The target is a RES domain-containing protein from Sphingomonas, possibly a single domain of it: MRLWRISDWLTLDGVGGLTVGGRWHHAGRPIVYAADSSALALLEVLVHQHRAVRPAPYQLLEVEAPDDLAITDWPAGQDQHDAPFTADWGDAFLRAATTPLARVPSVIAPASWNYLLNPLHPDAARVRIVQAARWPWDARLFGRG

The starting binder is an antibody Fv: VH: QVQLQESGPGLVKPSETLSLTCTVSGFSIKENSIHWVRQAPGKGLEWLGVIQVTGKSDYNTPFTSRLTISVDTSKNQFSLKLSSVTAADTAVYYCARHQNLVLDHWGQGTLVTVSS VL: EIVLTQSPDFQSVTPKEKVTITCRASQSVSKILHWYQQKPDQSPKLLIKHANYLASGIPSRFSGSGSGTDFTLTINSLEAEDAATYYCQQMLEEPYTFGQGTKLEIK

Predicted structure:
Amino acid sequence: MRLWRISDWLTLDGVGGLTVGGRWHHAGRPIVYAADSSALALLEVLVHQHRAVRPAPYQLLEVEAPDDLAITDWPAGQDQHDAPFTADWGDAFLRAATTPLARVPSVIAPASWNYLLNPLHPDAARVRIVQAARWPWDARLFGRG
Amino acid sequence: QVQLQESGPGLVKPSETLSLTCTVSGFSIKENSIHWVRQAPGKGLEWLGVIQVTGKSDYNTPFTSRLTISVDTSKNQFSLKLSSVTAADTAVYYCARHQNLVLDHWGQGTLVTVSS
Amino acid sequence: EIVLTQSPDFQSVTPKEKVTITCRASQSVSKILHWYQQKPDQSPKLLIKHANYLASGIPSRFSGSGSGTDFTLTINSLEAEDAATYYCQQMLEEPYTFGQGTKLEIK
């Protein structure tokens, strides 16, 4: 399957997760977030942009994950907006290390999925960056000033 | 249909090694981890350990020196070995499937009695 | 290690009554707490997952609630077949501990 990530780094080692937490993990473990589409990857970055000034071009990573990799699913019926629970659940996924990937809902785009890669899972090595390119931001995504 | 079945000897002598198998069907062992849980007669459930699809095992602290959990992927079988047993190891032993952070299917259990 | 303490240890109950069982964790387990039912001479059966979601095929008279350290299993109208021992389990982190169990008997 094809996944998409915006990052300045050409690795999937997830070392940023050691120092910075996110919706699906607390700081202290390596983790990689990837989206099920390039559009979702853009949206996930844009929700944290606070400036009218146009940022530098973004690096879009195309990631290939073989279809036979096992996936842990976000539990049905649970609230994906419950930030304490989402991060605790992601940490439990990382600690259990049962699967290399977890599938979680996007909280900003309905019917869209993000994937969590556990870089410490041995099968994580089968997930690879197959292409990377820099793209300019469309000016309309930011102020017109 | 997901099924797990434990098998092994009903009686083991003290100081010997308890050896059990869990045979599974209806799911891929490459996609799930298997947990072992035991229950002494009249007592509660005690988590023993887990084996990952990768072959990595993690054990509950009291058992780290005596417990070995392994997998034979060609046979869809998981094994538990507990060395140096005593009467305190008398229990029903269960294997259970880990799915999405839950033990969703359990075997029927097998009673092992440690007695001379 | 996260210790789970259930209350009560034992309860004798009348059919049709509401039954409440509690599970208290020694530290937060978020919502990563599950309930199992074990009838006499049977293996445990998954009842409720992630604090409040009924497992497939479980009657709606069962419900769960809680988050963090305090959790409740409720049986809203007890049936005779619900006579069993009930266990909570956390799967936030290893070792994946169980509560000591709550035994329900029918009066």
């Amino acid at each position: 399957m094809r996944l998409w990530r915006i990052s300045d780094w050409l690795t999937l080692d997830g070392v940023g997760g050691l120092t910075v937490g996110g919706r699906w993990h607390h700081a202290g473990r390596p983790i990689v977030y990837a989206a099920d589409s390039s559009a979702l990857a853009l949206l996930e970055v844009l929700v944290h942009q606070h400036r009218a000034v146009r940022p530098a071009p973004y690096q879009l990573l195309e990631v290939e994950a073989p279809d036979d990799l096992a996936i842990t699913d976000w539990p049905a019926g649970q609230d994906q907006h419950d930030a304490p629970f989402t991060a605790d659940w992601g940490d439990a996924f990382l600690r259990a290390a049962t699967t290399p990937l977890a599938r979680v809902p996007s909280v900003i785009a309905p019917a869209s999925w993000n994937y969590l890669l556990n870089p410490l899972h041995p099968d994580a090595a089968r997930v690879r960056i197959v292409q990377a390119a820099r793209w300019p931001w469309d000016a309309r995504l930011f102020g017109r000033g | 249909q997901v099924q797990l079945q434990e098998s092994g000897p009903g009686l083991v002598k003290p100081s010997e090694t308890l050896s059990l198998t869990c045979t599974v069907s209806g799911f891929s062992i490459k996609e799930n981890s298997i947990h072992w849980v035991r229950q002494a007669p009249g007592k509660g459930l005690e988590w023993l350990g887990v084996i990952q699809v990768t072959g990595k095992s993690d054990y509950n602290t009291p058992f780290t020196s005596r417990l070995t959990i392994s997998v034979d992927t060609s046979k869809n079988q998981f094994s538990l070995k507990l060395s140096s047993v005593t009467a305190a190891d008398t229990a029903v032993y269960y294997c259970a499937r880990h799915q999405n952070l839950v033990l969703d299917h359990w075997g029927q259990g097998t009673l092992v009695t440690v007695s001379s | 290690e996260i210790v789970l303490t259930q209350s009560p240890d034992f309860q004798s109950v009348t059919p049709k009554e509401k039954v409440t069982i509690t599970c208290r964790a020694s530290q937060s387990v978020s919502k990563i707490l599950h309930w199992y039912q074990q009838k006499p001479d049977q293996s445990p059966k998954l009842l409720i997952k992630h604090a409040n979601y009924l497992a497939s095929g479980i009657p709606s008279r069962f419900s769960g609630s809680g988050s963090g350290t305090d959790f409740t299993l409720t049986i809203n109208s007890l049936e005779a077949e619900d006579a069993a021992t009930y266990y909570c389990q956390q799967m936030l982190e290893e070792p994946y501990t169980f509560g000591q169990g709550t035994k329900l008997e029918i009066k």

Binder residues carry H: or L: for the heavy or light chain, numbered sequentially along each; target residues have no prefix. The site includes a helical face (F85, D88, W89, A92, R95, A96), a short strand (I71 to D73), nearby loops and P122. The heavy chain meets A70, D73, W89, A92, A96 and P122, while the light chain covers P75 to Q78, D82, F85, D88 and R95.

All structures and outcomes here are computed, and none is measured. Each mutant is built on and compared with the best design so far, called the reference.

The first mutant is H:V53T+H:T54D+L:S30N. In CDR-H2, H:V53 grazes T98 and H121, and H:T54 rests against P122. In CDR-L1, L:S30 lies against D88 and hydrogen bonds to it. The calculation strongly disfavors this combination and yields no reliable pose. Either the new charge or the longer side chain near D88 could be responsible, but the three effects cannot be separated.

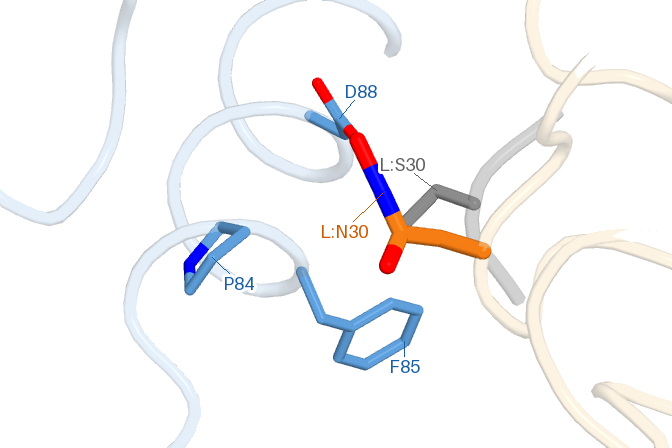
L:S30N beside target P84, F85 and D88, with the old side chain gray, the new one orange and target residues blue. In every panel, a dashed line is a polar contact in that particular model; a bond that most other predictions lack is treated as absent in the text.

H:T54H changes only the threonine that rests against P122. It ranks higher and becomes the reference. The histidine keeps the same partner, and its flat ring may cover the proline better than a small branched side chain does.

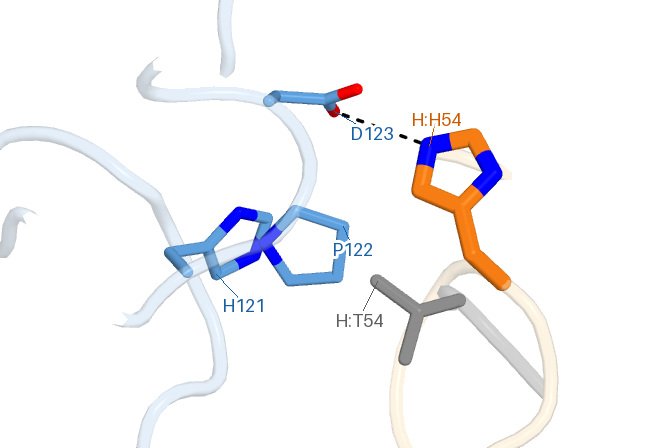
H:T54H with target H121, P122 and D123.

L:S30T adds a methyl group to the serine bonded to D88. This is predicted to be highly deleterious, and the complex has no dependable pose. Since threonine retains a hydroxyl, the likely difficulty is fitting its branch beside the helix.

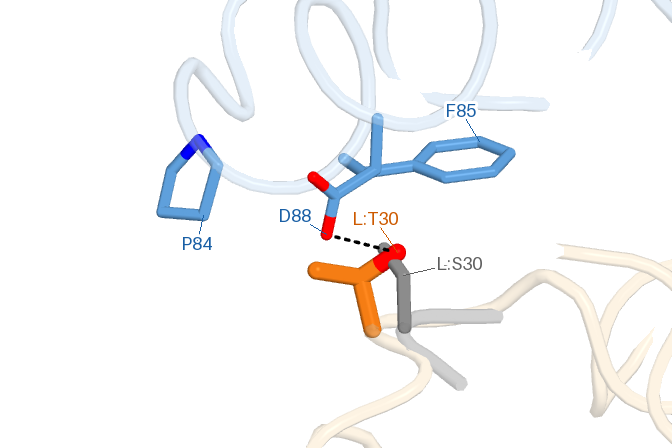
L:S30T with target P84, F85 and D88.

L:E93D shortens a CDR-L3 acid that lies against R95. The substitution is predicted to be neutral and is not kept. Aspartate preserves the contact and adds a salt bridge to R95. Exposed charge pairs often gain little over their interactions with water, which may apply here.

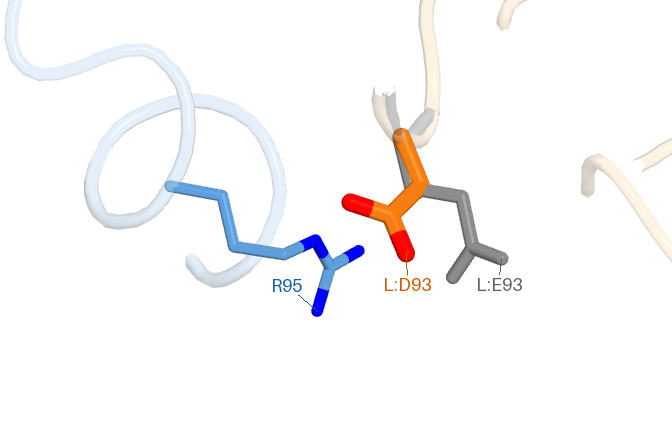
L:E93D with target R95.

L:I32L moves the branch point of a CDR-L1 side chain touching W89. The mutant ranks level with the reference, so isoleucine stays. Leucine reaches A92 as well as W89, but either isomer seems adequate for this nonpolar patch.

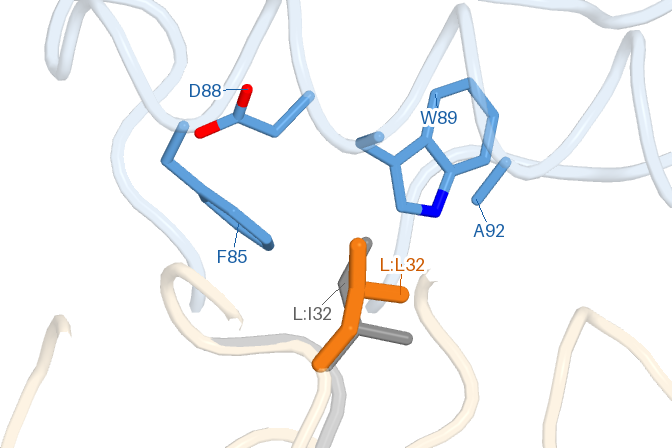
L:I32L with target F85, D88, W89 and A92.

H:E31T+H:H98F+L:L92G alters three loops. H:E31 in CDR-H1 touches A70, and H:H98 in CDR-H3 brushes A96 and T98. L:L92 in CDR-L3 contacts D88 and hydrogen bonds through its backbone to R95. The mutant ranks far lower and cannot be placed reliably. Glycine might loosen CDR-L3, or phenylalanine might crowd its surroundings, but neither effect is isolated.

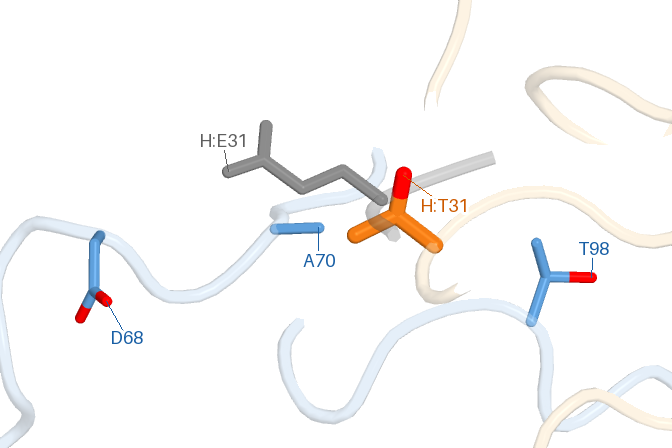
H:E31T with target D68, A70 and T98.

L:L92Y puts an aromatic ring in place of the leucine that meets D88 and R95. The calculation shows no clear preference, and the reference stands. Tyrosine keeps the backbone bond and lies against both residues. Elsewhere, H:H98 gains a hydrogen bond to T98 as H:Q52 loses its own, and the backbone bond from L:H50 to Q78 disappears. These changes may roughly cancel.

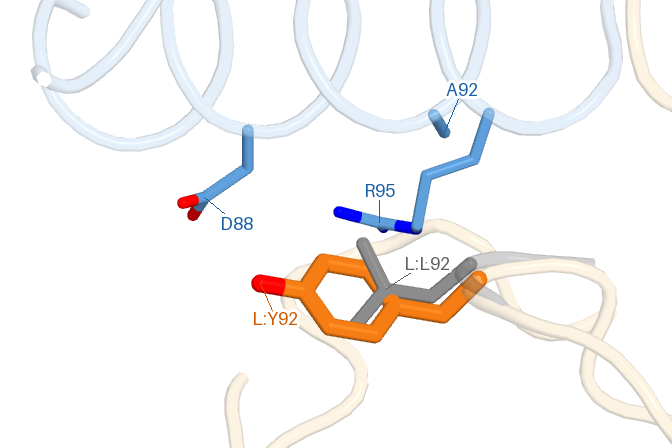
L:L92Y with target D88, A92 and R95.

H:E31Q+L:L92Y+L:E93D removes the charge beside A70 and revisits the CDR-L3 residues facing D88 and R95. Together, these substitutions are predicted to strengthen binding, and all three enter the reference.

H:Q31 still touches A70 and now hydrogen bonds to the backbone of D68. L:Y92 keeps the leucine's contacts, and L:D93 forms its salt bridge with R95. H:Q52 trades its bond to T98 for one to the A97 backbone, while L:H50 loses its packing against Q78. An amide plausibly suits the neighborhood of acidic D68 better than another acid. Both light-chain substitutions are neutral alone, which points toward H:E31Q, but a joint effect remains possible.

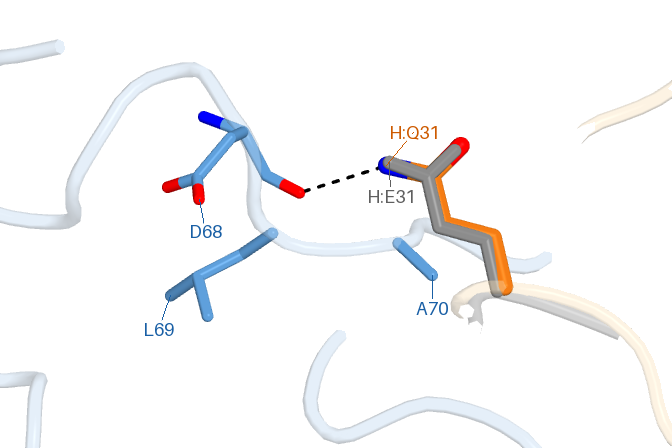
H:E31Q with target D68, L69 and A70.

L:N52T replaces a CDR-L2 asparagine that hydrogen bonds to Q78. It is expected to reduce affinity and is dropped. Threonine also bonds to Q78, so the local contacts do not explain the result. Farther away, H:Q52 loses its bond to the A97 backbone and H:N100 no longer rests against D73, perhaps reflecting a shift of the Fv.

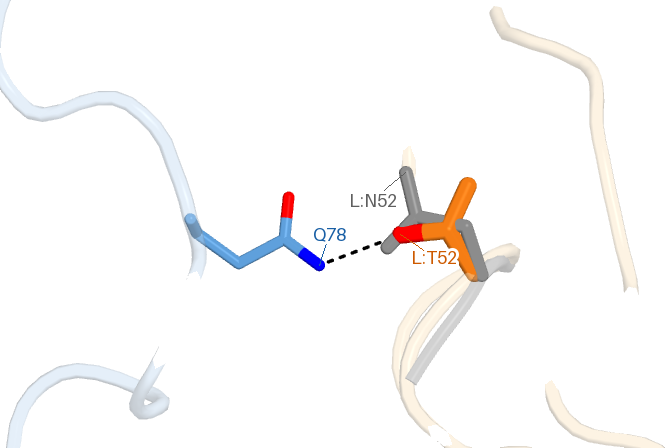
L:N52T with target Q78.

L:S30K exchanges the serine bonded to D88 for a long, positively charged side chain. Binding is predicted to weaken greatly, and no trustworthy pose emerges. Lysine could pair with aspartate in principle, but probably lacks room here, as threonine seems to.

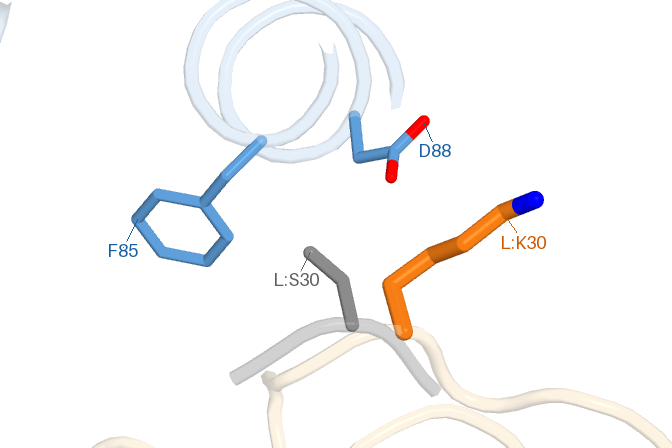
L:S30K with target F85 and D88.

L:Y96H changes a CDR-L3 tyrosine that only skims A96. It is strongly disfavored by the calculation. The histidine has no persistent target contact, H:Q31 loses its bond to the D68 backbone, and L:Y92 comes away from D88. H:Q52 switches from the A97 backbone to T98. These scattered changes suggest that the tyrosine supports the binding loops where the two chains meet.

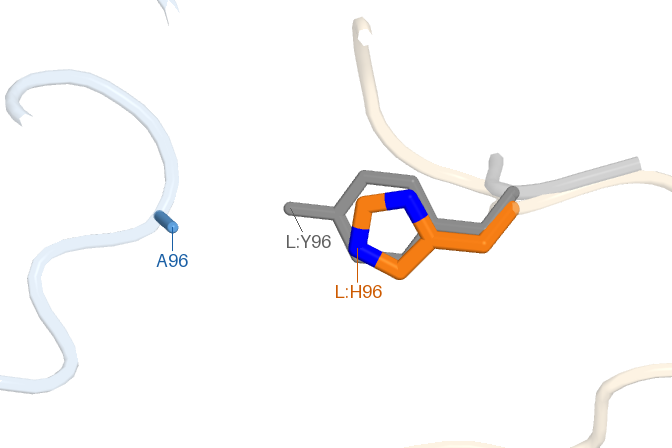
L:Y96H with target A96.

H:H98N puts a smaller polar residue where histidine brushes A96 and T98. The substitution is predicted to be beneficial and is carried forward. Asparagine itself only grazes T98, but H:Q52 now lies against T98 and hydrogen bonds to it, and H:N100 gains contact with T72. The bonds from H:Q31 to the D68 backbone and H:Q52 to the A97 backbone are lost. The smaller residue may let its neighbors settle, although the same H:Q52 switch occurs with L:Y96H and cannot alone explain the gain.

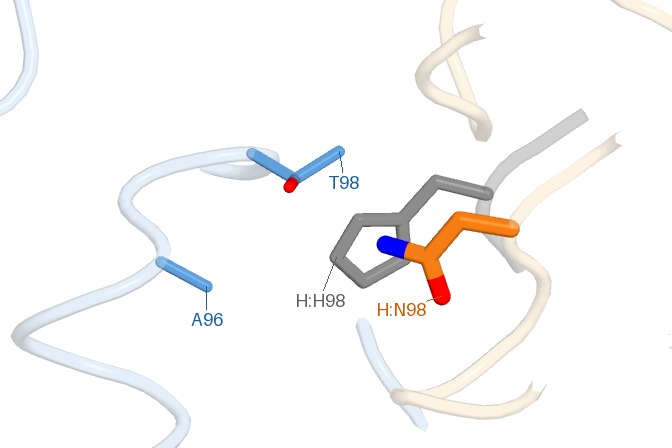
H:H98N with target A96 and T98.

H:L101Y enlarges the CDR-H3 leucine seated against W89 and A92. This mutant ranks far lower, with no credible pose. The nonpolar patch on the helix probably accommodates leucine more readily than a long, rigid ring bearing a hydroxyl.

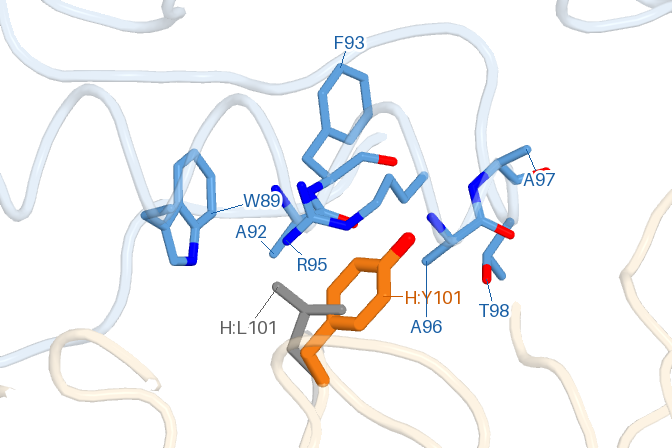
H:L101Y, laid onto the earlier design's pose, with target W89, A92, F93, R95, A96, A97 and T98.

L:S30K is now tried in the reference containing H:N98, where the serine still bonds to D88. It is again predicted to be highly deleterious, and the pose is uncertain. The heavy-chain change apparently does nothing to make lysine fit.

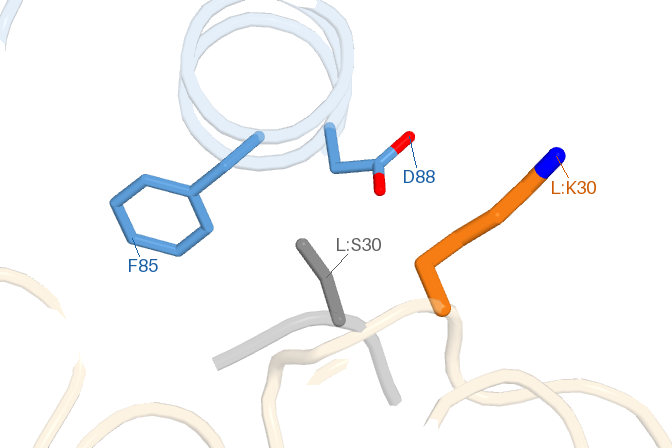
L:S30K with target F85 and D88.

H:Q52E+L:Y92A+L:D93K changes two charges and removes a ring. H:Q52 in CDR-H2 hydrogen bonds to T98 and the A96 backbone, L:Y92 lies against D88 and R95, and L:D93 pairs with R95. A large loss of affinity is expected, and no convincing complex results. Glutamate cannot donate a hydrogen bond as glutamine does, alanine offers less surface, and lysine may repel R95. Any of these could contribute.

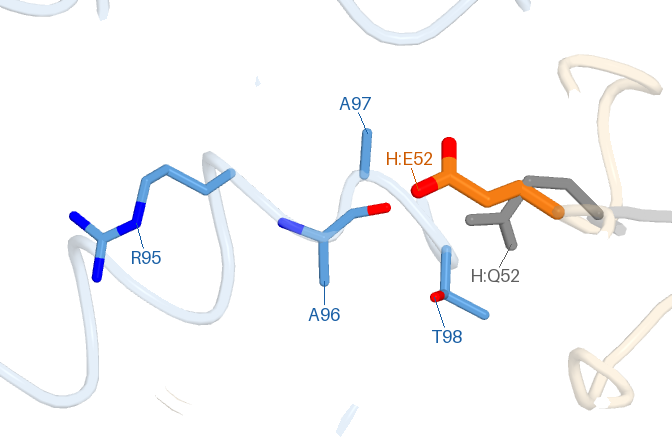
H:Q52E, laid onto the earlier design's pose, with target R95, A96, A97 and T98.

H:N32Y+L:S30H+L:D93E enlarges a CDR-H1 residue grazing T98, the serine bonded to D88 and the acid paired with R95. The calculation strongly disfavors the set and leaves its placement unresolved. Histidine is a plausible cause, given the other L:S30 mutants and the glutamate at L:93 in earlier references, but the new tyrosine may also matter.

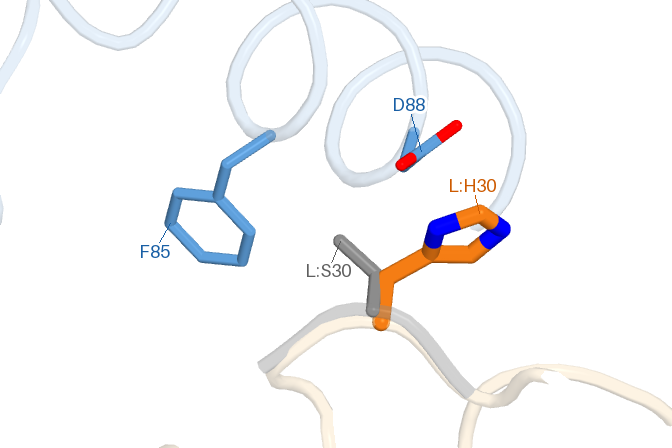
L:S30H with target F85 and D88.

L:S30R offers D88 a guanidinium group in place of the serine hydroxyl. It ranks far below the reference and gives no reliable pose. As with lysine, a complementary charge seems unable to make up for added bulk.

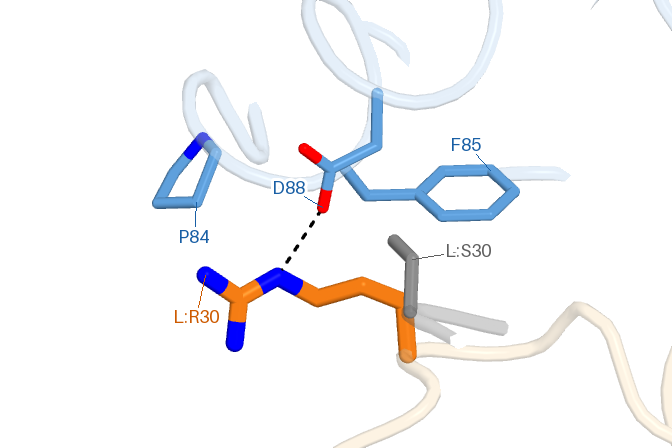
L:S30R with target P84, F85 and D88.

The best design carries H:E31Q+H:T54H+H:H98N+L:L92Y+L:E93D, ranks far higher than the start and has a confidently predicted interface: VH: QVQLQESGPGLVKPSETLSLTCTVSGFSIKQNSIHWVRQAPGKGLEWLGVIQVHGKSDYNTPFTSRLTISVDTSKNQFSLKLSSVTAADTAVYYCARNQNLVLDHWGQGTLVTVSS VL: EIVLTQSPDFQSVTPKEKVTITCRASQSVSKILHWYQQKPDQSPKLLIKHANYLASGIPSRFSGSGSGTDFTLTINSLEAEDAATYYCQQMYDEPYTFGQGTKLEIK

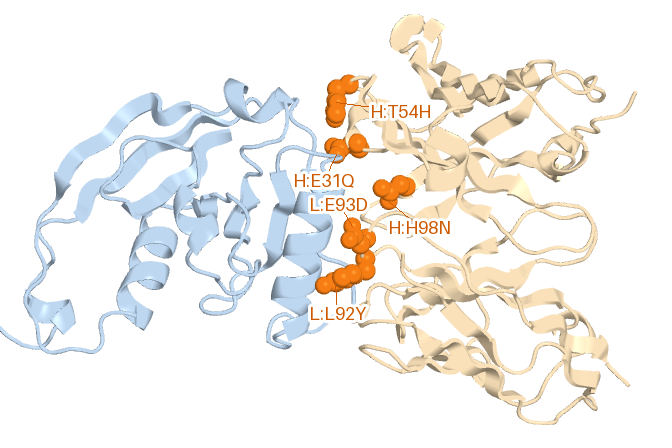
The whole final complex, with the target pale blue, the binder pale orange and side chains that differ from the start as orange spheres.

Against this target, the predictions favor a close fit to the helical face: a small serine at L:30 for D88, leucine at H:101 for W89 and A92, and isoleucine or leucine at L:32. At R95, they accept leucine or tyrosine at L:92, bonding through the backbone, beside an acid at L:93. On the heavy chain they favor histidine at H:54 against P122 and a small polar residue at H:98.

Neutral amides supply the heavy chain's hydrogen bonds in the best model: H:Q31 to the I71 backbone, H:Q52 to T98 and the A96 backbone, and H:N100 to the D73 backbone. Asparagine is preferred to threonine at L:52, facing Q78. L:K31 pairs with D82, and L:H50 and L:Y53 cover P75 to Q78, although alternatives at these three positions are untested.

The predictions argue against enlarging L:S30, even to complement a charge, against tyrosine at H:101, and against histidine in place of L:Y96, however little that tyrosine touches the target.